Engineer: What stands out on this target is a tryptophan on a helix, a broad aromatic surface with acidic residues close by. The target is a HicB-like antitoxin domain protein from a candidate-phylum bacterium, and the binder is a nanobody. Both chains are numbered sequentially.

Target sequence: MKKTGTAHKIYNYIAIFDPAEEGGFNVSFPAFPGCVTFGKTFEEAKGKAREVLGLWLEELFARRERIPMRKSRPIIDEVEVTVRTR

Starting nanobody: QVQLVESGGGSVQAGGSLRLSCAASGNIYGVFNMGWFRQGPGKEREGVASIRRNFGRTYYTDSVKGRFTISQDNAKNTIYLQMNSLKPEDTAMYFCAGAGIGAKNPFRPDLYEYWGRGTQVTVSS

The two are predicted to dock like this:
């Protein structure tokens, strides 16, 4: 069939943008240990995050490995505890 | 801010072997992709081998396939290039490079943000 396009699928995963001691942001993906990058600014870190995640997913597809499915939106919150330090 | 330091270069007879090392220090988040480039006398810098961190996916140029092996030890933030069956044509300055991103063609030098100073490999006939 002429003009049949390649199927594309949109994937959404949580990225953590952690301010680095030297400035900028360290990027990690909880679903993909080792899928990391760094940007000097938040905007740069976002761009690099998209690129490394894409490459990571392509590698999983090439290896025919299971892609972790997004089950539901995570809730990120703080949990306060008091502990004895001595 | 990543610093890359190569070692293991030297002189060897054709058919011999050498093992190069590249240690990365600083913010290792900036080195998702690492690799080796080389530059021979009067030639432009060319890719040799590349590895994606943590997956260990490797890439080789055709001229070194089957002779060279790139590997990693992520606990030491170090990659290696085992060079076997060396030829005089492999004589070059070998550079370690690192990037916070990758591409389908990992041998484009413009992808790499960090570069080592290089280590000389000389193969005599």
């Amino acid at each position: 069939m002429k003009k049949t396009g390649t199927a594309h699928k949109i994937y959404n995963y949580i990225a953590i943008f952690d301010p680095a001691e030297e400035g900028g942001f360290n990027v990690s993906f909880p679903a993909f240990p080792g899928c990391v990058t760094f940007g000097k600014t938040f905007e740069e870190a976002k761009g690099k995050a998209r690129e490394v995640l894409g490459l990571w997913l392509e590698e999983l597809f090439a290896r025919r490995e299971r892609i972790p499915m997004r089950k539901s939106r995570p809730i990120i919150d703080e949990v306060e505890v008091t502990v004895r330090t001595r | 801010q990543v610093q890359l330091v190569e070692s293991g270069g030297g002189s060897v007879q054709a058919g011999g072997s050498l093992r190069l090392s590249c240690a990365a220090s600083g913010n290792i988040y900036g080195v998702f992709n690492m690799g080796w480039f080389r530059q021979g006398p009067g030639k432009e810098r060319e890719g040799v081998a590349s590895i994606r961190r943590n997956f260990g996916r490797t890439y080789y140029t055709d001229s070194v396939k089957g002779r060279f092996t790139i590997s990693q030890d992520n606990a030491k933030n170090t990659i290696y290039l085992q060079m076997n069956s060396l030829k005089p044509e492999d004589t070059a300055m070998y550079f370690c490079a690192g990037a916070g991103i990758g591409a389908k063609n990992p041998f484009r030098p413009d992808l790499y943000e960090y570069w080592g100073r290089g280590t000389q490999v000389t193969v005599s006939s």

What does the starting design do at that site?

Analyst: The tryptophan is the target's Trp56. In the starting model, the binder's Phe32 (CDR1) and Asn54 and Phe55 (CDR2) pack against it. Arg52 and Arg57 in CDR2 form salt bridges with the target's Glu59, while Glu113 in CDR3 pairs with its Lys48. Elsewhere, CDR1 reaches the target's strands through Tyr29, and CDR3 lies along the helix through Ile101. All of this is modelled, and every shift in binding we discuss is likewise a prediction, not a measurement.

Engineer: Start with N27D in CDR1 and A103D in CDR3. Which is predicted to bind more strongly, this variant or the parent?

Analyst: Asn27 hydrogen-bonds to the target's Glu22 and Asn26; Ala103 only grazes its Leu55. The parent is predicted to bind more strongly, so it stays. The variant's interface isn't modelled reliably enough to read new contacts. One plausible reason is that Asp27 puts a negative charge near Glu22, though the two mutations aren't separated.

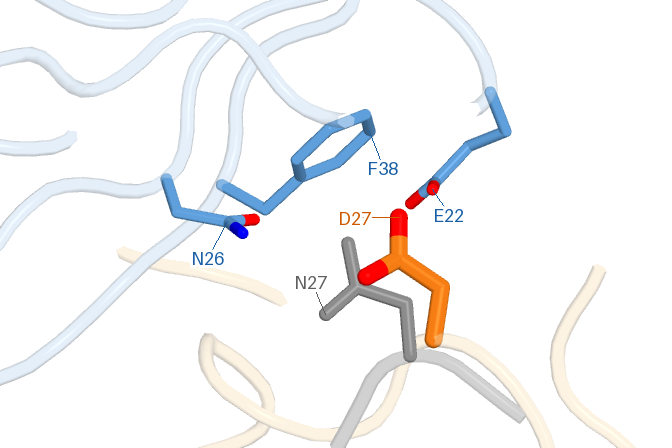
Close-up of N27D laid onto the parent's pose, with the old side chain gray, the new one orange, and the target's Glu22, Asn26 and Phe38 blue. Here and below, any dashes link polar atoms that lie close in one sampled model; some don't hold up in repeat predictions, and the text doesn't count them.

Engineer: Next, R52Y in CDR2 with G100S and I101V in CDR3. What is the expected consequence for target engagement?

Analyst: Arg52 packs on the target's Leu55 and pairs with Glu59. Gly100 makes a backbone hydrogen bond to Thr37, and Ile101 packs on Lys48 and Glu51. Probably no real change in engagement, so the parent is kept. Tyr52 loses the salt bridge and only brushes Leu55, but Ser100 keeps the backbone bond and adds a hydrogen bond to Lys48, and Val101 also reaches Val52. These gains and losses may roughly cancel.

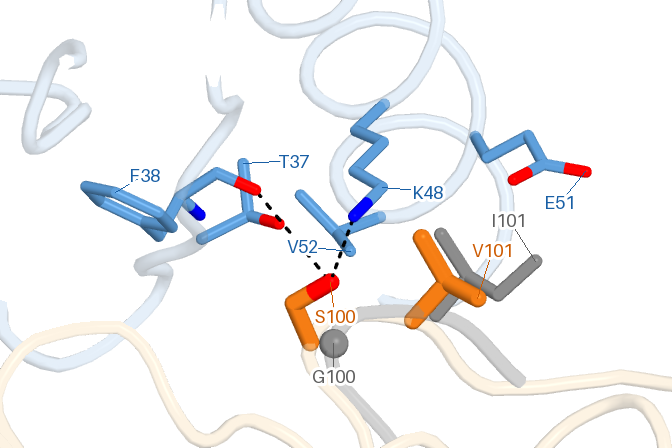
Close-up of G100S and I101V with the target's Thr37, Phe38, Lys48, Glu51 and Val52.

Engineer: Now K104R alone, in CDR3. How does predicted binding shift, if at all?

Analyst: Lys104 lightly touches the target's Glu58. Binding is predicted to shift downward, and the parent stands. No dependable pose comes with the variant, and charge can't be the explanation, since arginine is positive too. The contacts leave this one unexplained.

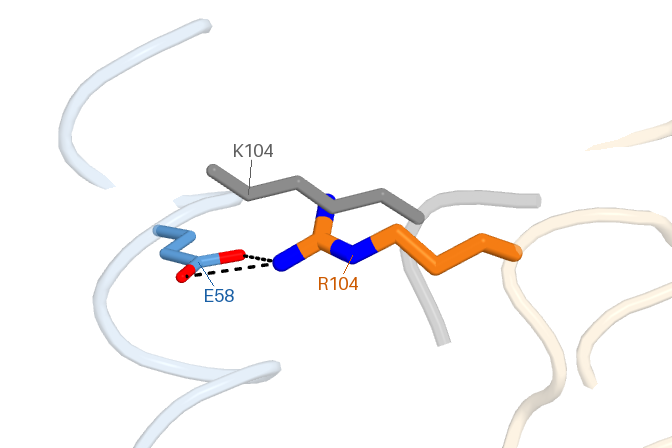
Close-up of K104R with the target's Glu58.

Engineer: True or false: Y59P in CDR2 plus I101M in CDR3 makes a weaker binder?

Analyst: Tyr59 has no steady contact with the target, while Ile101 packs on Lys48 and Glu51. True, by prediction: it becomes weaker, and the parent is unchanged. The new contacts can't be read with confidence. Proline may disturb the loop by restricting its backbone, but the longer Met101 side chain could equally be at fault.

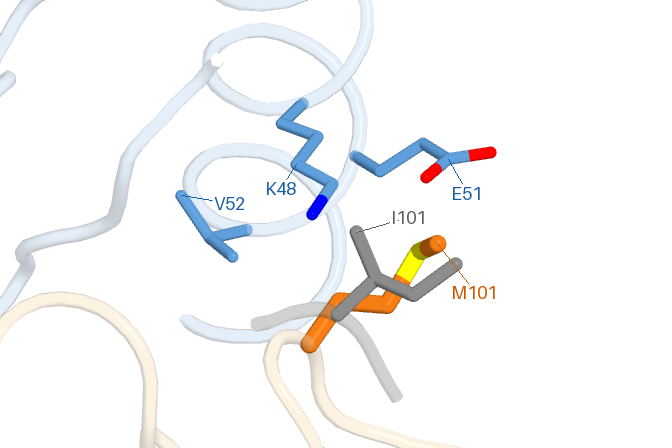
Close-up of I101M with the target's Lys48, Glu51 and Val52.

Engineer: Three together: Y29I in CDR1, N54F in CDR2 and A103V in CDR3. How do they alter the interaction?

Analyst: Tyr29 packs on the target's Asn26, Val27, Val36 and Thr37. Asn54 packs on Gly34 and Trp56, and its side chain hydrogen-bonds to Gly34's backbone. Ala103 just meets Leu55. The interaction is predicted to be diminished, so the parent remains. The modelled pose is too uncertain to show replacements. Phe54 can't supply the side-chain hydrogen bond Asn54 made, which may contribute, but no single mutation can be blamed.

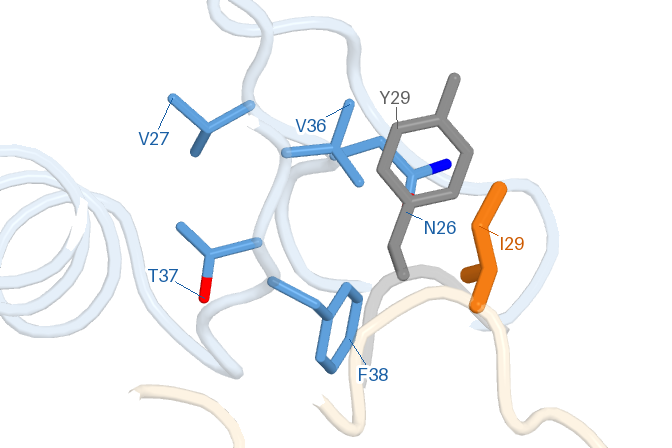
Close-up of Y29I with the target's Asn26, Val27, Val36, Thr37 and Phe38.

Engineer: Try Y29N in CDR1, again with G100S and I101V. Rank it against the parent.

Analyst: The old residues are the same Tyr29, with its broad packing, Gly100, with its backbone bond to Thr37, and Ile101, on Lys48 and Glu51. The variant is predicted to bind more strongly and becomes the new parent. Asn29 makes only slight contact with Asn26 and Val36. Ser100 keeps the Thr37 bond, packs on Phe38 and hydrogen-bonds to Lys48; Val101 packs on Lys48. Ser100's added polar contact may help, but it also appeared in the earlier variant that came out level, so it can't be the whole story.

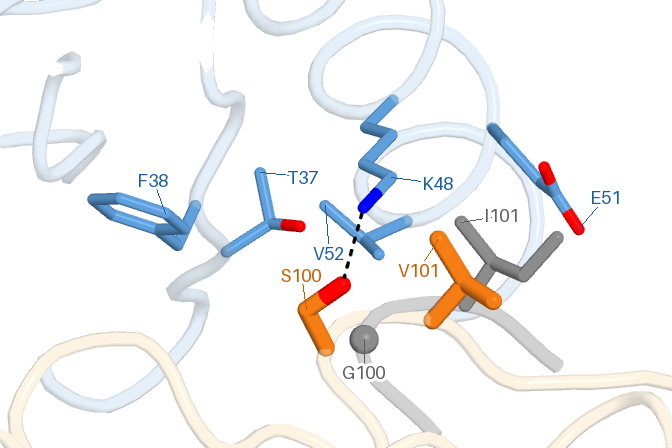
Close-up of G100S and I101V with the target's Thr37, Phe38, Lys48, Glu51 and Val52.

Engineer: From this parent, S100K. What should happen to engagement?

Analyst: Ser100 holds the contacts just described, with Thr37, Phe38 and Lys48. Much weaker engagement is predicted, and the parent stays. The variant has no trustworthy pose. Lys100 would bring a positive charge towards the target's own Lys48, a likely source of repulsion.

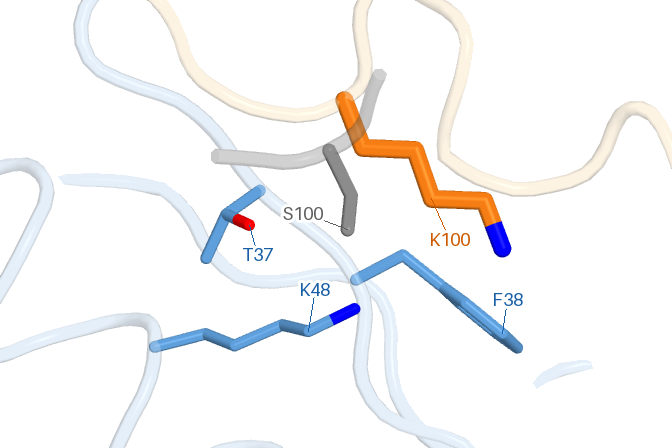
Close-up of S100K with the target's Thr37, Phe38 and Lys48.

Engineer: One position along, G102H. Does predicted binding move?

Analyst: Gly102 makes light contact with the target's Glu51, Val52 and Leu55. Binding is predicted to shift sharply downward; the parent is retained. The model doesn't settle on an interface. With glycine already touching the helix, there may be little room for a histidine side chain.

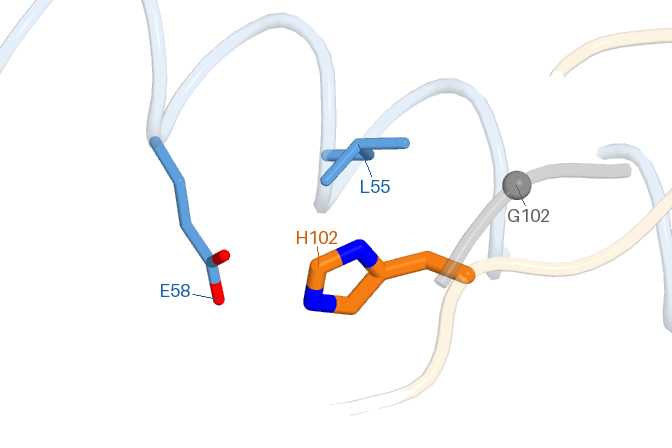
Close-up of G102H with the target's Leu55 and Glu58.

Engineer: True or false: R53S in CDR2 with S100G in CDR3 weakens the binder?

Analyst: Arg53 has no steady target contact; Ser100 has its bonds to Thr37 and Lys48 and its packing on Phe38. True, and the predicted loss is large, so the parent holds. New contacts are unclear. Gly100 has no side chain to hydrogen-bond to Lys48, which may matter, though R53S is not ruled out.

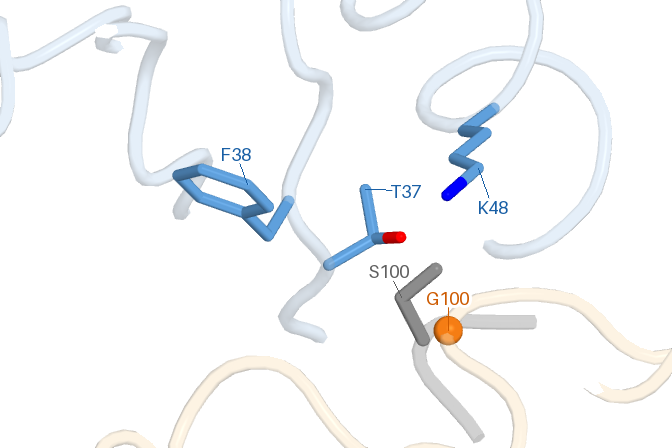
Close-up of S100G with the target's Thr37, Phe38 and Lys48.

Engineer: In CDR1, N29H, G30M and F32M together. What do they do to the interaction?

Analyst: Asn29 and Gly30 touch the target's strands lightly, around Asn26 and Val36. Phe32 packs on Val52, Leu55 and Trp56. The interaction is predicted to be severely diminished, and the parent is kept. Again, no firm pose emerges. Replacing Phe32 removes an aromatic ring from beside Trp56, a possible cause among three.

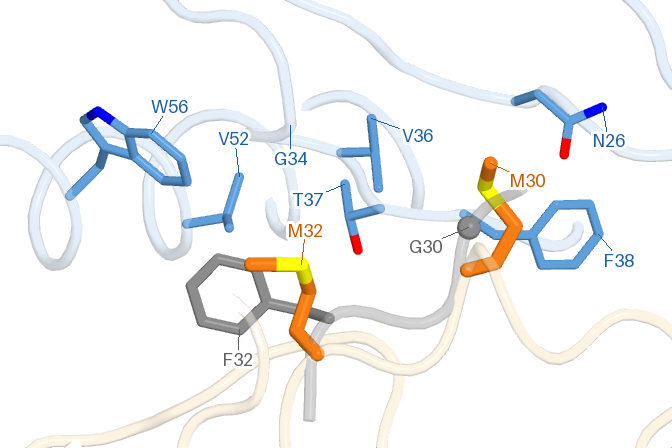
Close-up of G30M and F32M with the target's Asn26, Gly34, Val36, Thr37, Phe38, Val52 and Trp56.

Engineer: F55H in CDR2, on its own. Which is predicted to bind more strongly?

Analyst: Phe55 packs on the target's Trp56, Glu59, Leu60 and Arg63. The parent does, by a wide predicted margin, and it stays. The variant's contacts can't be placed with confidence. Histidine is more polar than phenylalanine, which probably suits the nonpolar surface of Trp56 and Leu60 less well.

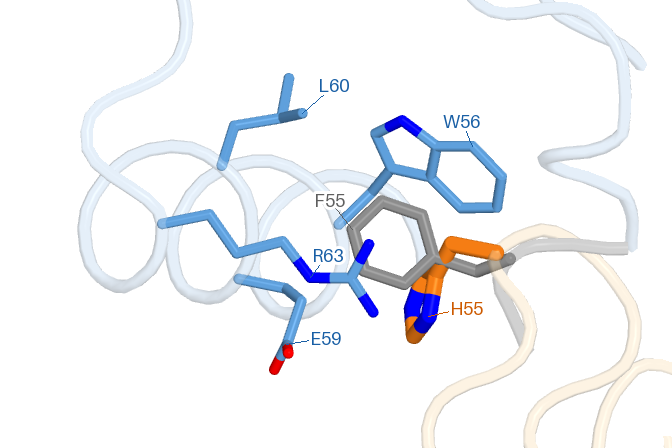
Close-up of F55H laid onto the parent's pose, with the target's Trp56, Glu59, Leu60 and Arg63.

Engineer: Now N33S in CDR1, R52Y in CDR2 and K104R in CDR3. What is the expected effect on engagement?

Analyst: Asn33 has no steady target contact, Arg52 packs on Leu55 and pairs with Glu59, and Lys104 grazes Glu58. Stronger engagement is predicted, and all three mutations pass into the new parent. Tyr52 still packs on Leu55 but gives up the salt bridge; Arg104 touches Glu58 lightly, and Ser33 touches nothing steadily. Arg57 still pairs with Glu59, which may soften the loss, but the contacts don't explain the gain.

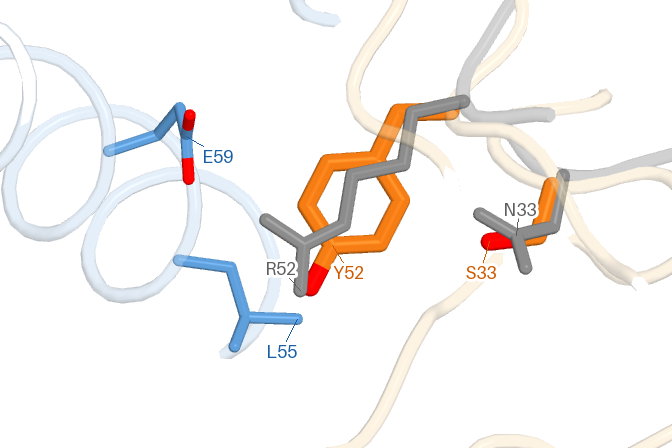
Close-up of R52Y and N33S with the target's Leu55 and Glu59.

Engineer: V31L in CDR1 with F55L in CDR2: how does predicted binding shift?

Analyst: Val31 lightly touches Val36, and Phe55 covers Trp56, Glu59, Leu60 and Arg63. It shifts upward, and this variant becomes the parent. Leu31 keeps its light touch. Leu55 packs on Trp56 and Glu59, with a backbone hydrogen bond to Arg63. Leucine stays nonpolar, which plausibly suits Trp56, but the two mutations share any credit.

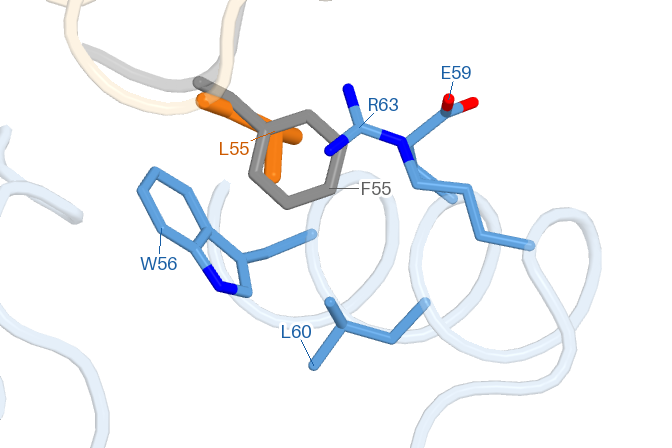
Close-up of F55L with the target's Trp56, Glu59, Leu60 and Arg63.

Engineer: True or false: L55T, G56P and R57V, all in CDR2, make a weaker binder?

Analyst: Leu55 has the contacts just given, Gly56 brushes Arg63, and Arg57 packs on and forms a salt bridge with Glu59. True: it is predicted to be far weaker, and the parent is unchanged. The interface can't be modelled with confidence. Uncharged Val57 cannot form that salt bridge, a likely contributor alongside the other two changes.

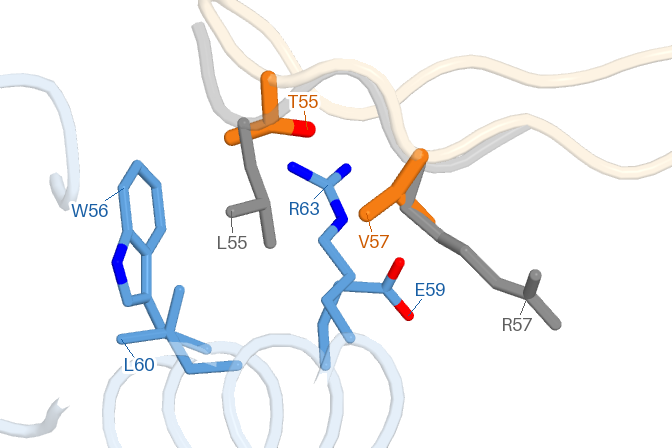
Close-up of L55T and R57V laid onto the parent's pose, with the target's Trp56, Glu59, Leu60 and Arg63.

Engineer: N54H alone, also in CDR2. How does it alter the interaction?

Analyst: Asn54 packs on the target's Gly34 and hydrogen-bonds to its backbone. The interaction is predicted to be enhanced, and His54 enters the parent. It still packs on Gly34 but without the hydrogen bond, while Ser100 regains its packing on Phe38. Those contacts don't clearly account for the gain.

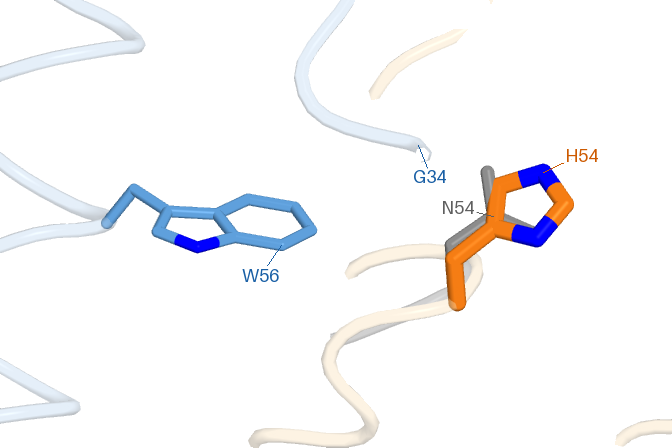
Close-up of N54H with the target's Gly34 and Trp56.

Engineer: And R104G in CDR3, ranked against this parent?

Analyst: Arg104 now forms a salt bridge with the target's Glu58. The parent is predicted to bind far more strongly, so it stays. Gly104 has no steady contact, and the whole binder settles into a shifted pose. Losing the positive charge opposite Glu58 is the likely reason.

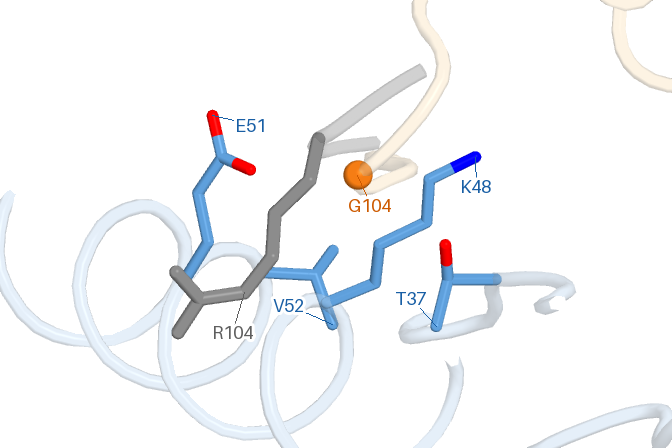
Close-up of R104G, with the old binder laid onto the new pose and the target's Thr37, Lys48, Glu51 and Val52.

Engineer: Which design is best overall, then?

Analyst: The parent carrying Y29N, V31L, N33S, R52Y, N54H, F55L, G100S, I101V and K104R. It is predicted to bind far more strongly than the start, with moderate confidence in its interface.

Best design: QVQLVESGGGSVQAGGSLRLSCAASGNINGLFSMGWFRQGPGKEREGVASIYRHLGRTYYTDSVKGRFTISQDNAKNTIYLQMNSLKPEDTAMYFCAGASVGARNPFRPDLYEYWGRGTQVTVSS

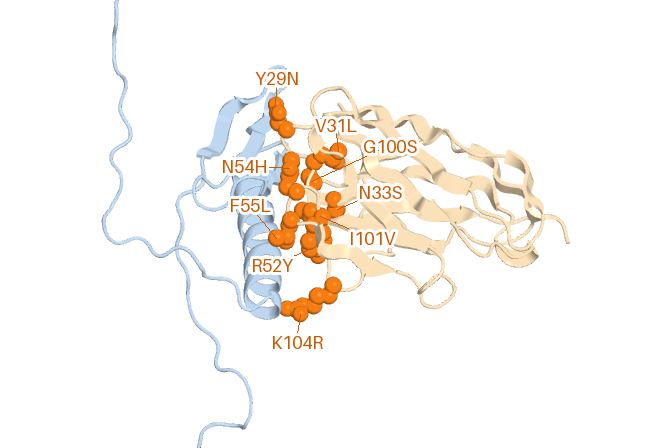
The whole final complex, with the target pale blue, the binder pale orange, and the side chains that differ from the start shown as orange spheres.

Engineer: What does this target want from a binder?

Analyst: The predictions favor nonpolar side chains over Trp56: Phe32, and leucine or phenylalanine at 55, where histidine alone is costly. They favor positive charge facing the acidic helix: Arg57 for Glu59, and Arg104 for Glu58. Removing Arg104 is costly, yet K104R alone looked worse in the starting design, so its value depends on its surroundings.

Near Lys48, they favor Glu113 and a small polar Ser100, and they warn against lysine at 100. Position 102 is best left as glycine. Valine works at 101 in the best design, while methionine was tried only alongside a proline. At 54, histidine helps by itself for reasons the contacts don't show. Asn27 is worth keeping near Glu22, though the evidence against aspartate there comes from a paired change. Tyr52 is acceptable despite losing a salt bridge, and Asn29 belongs to the best design, but neither was tested alone.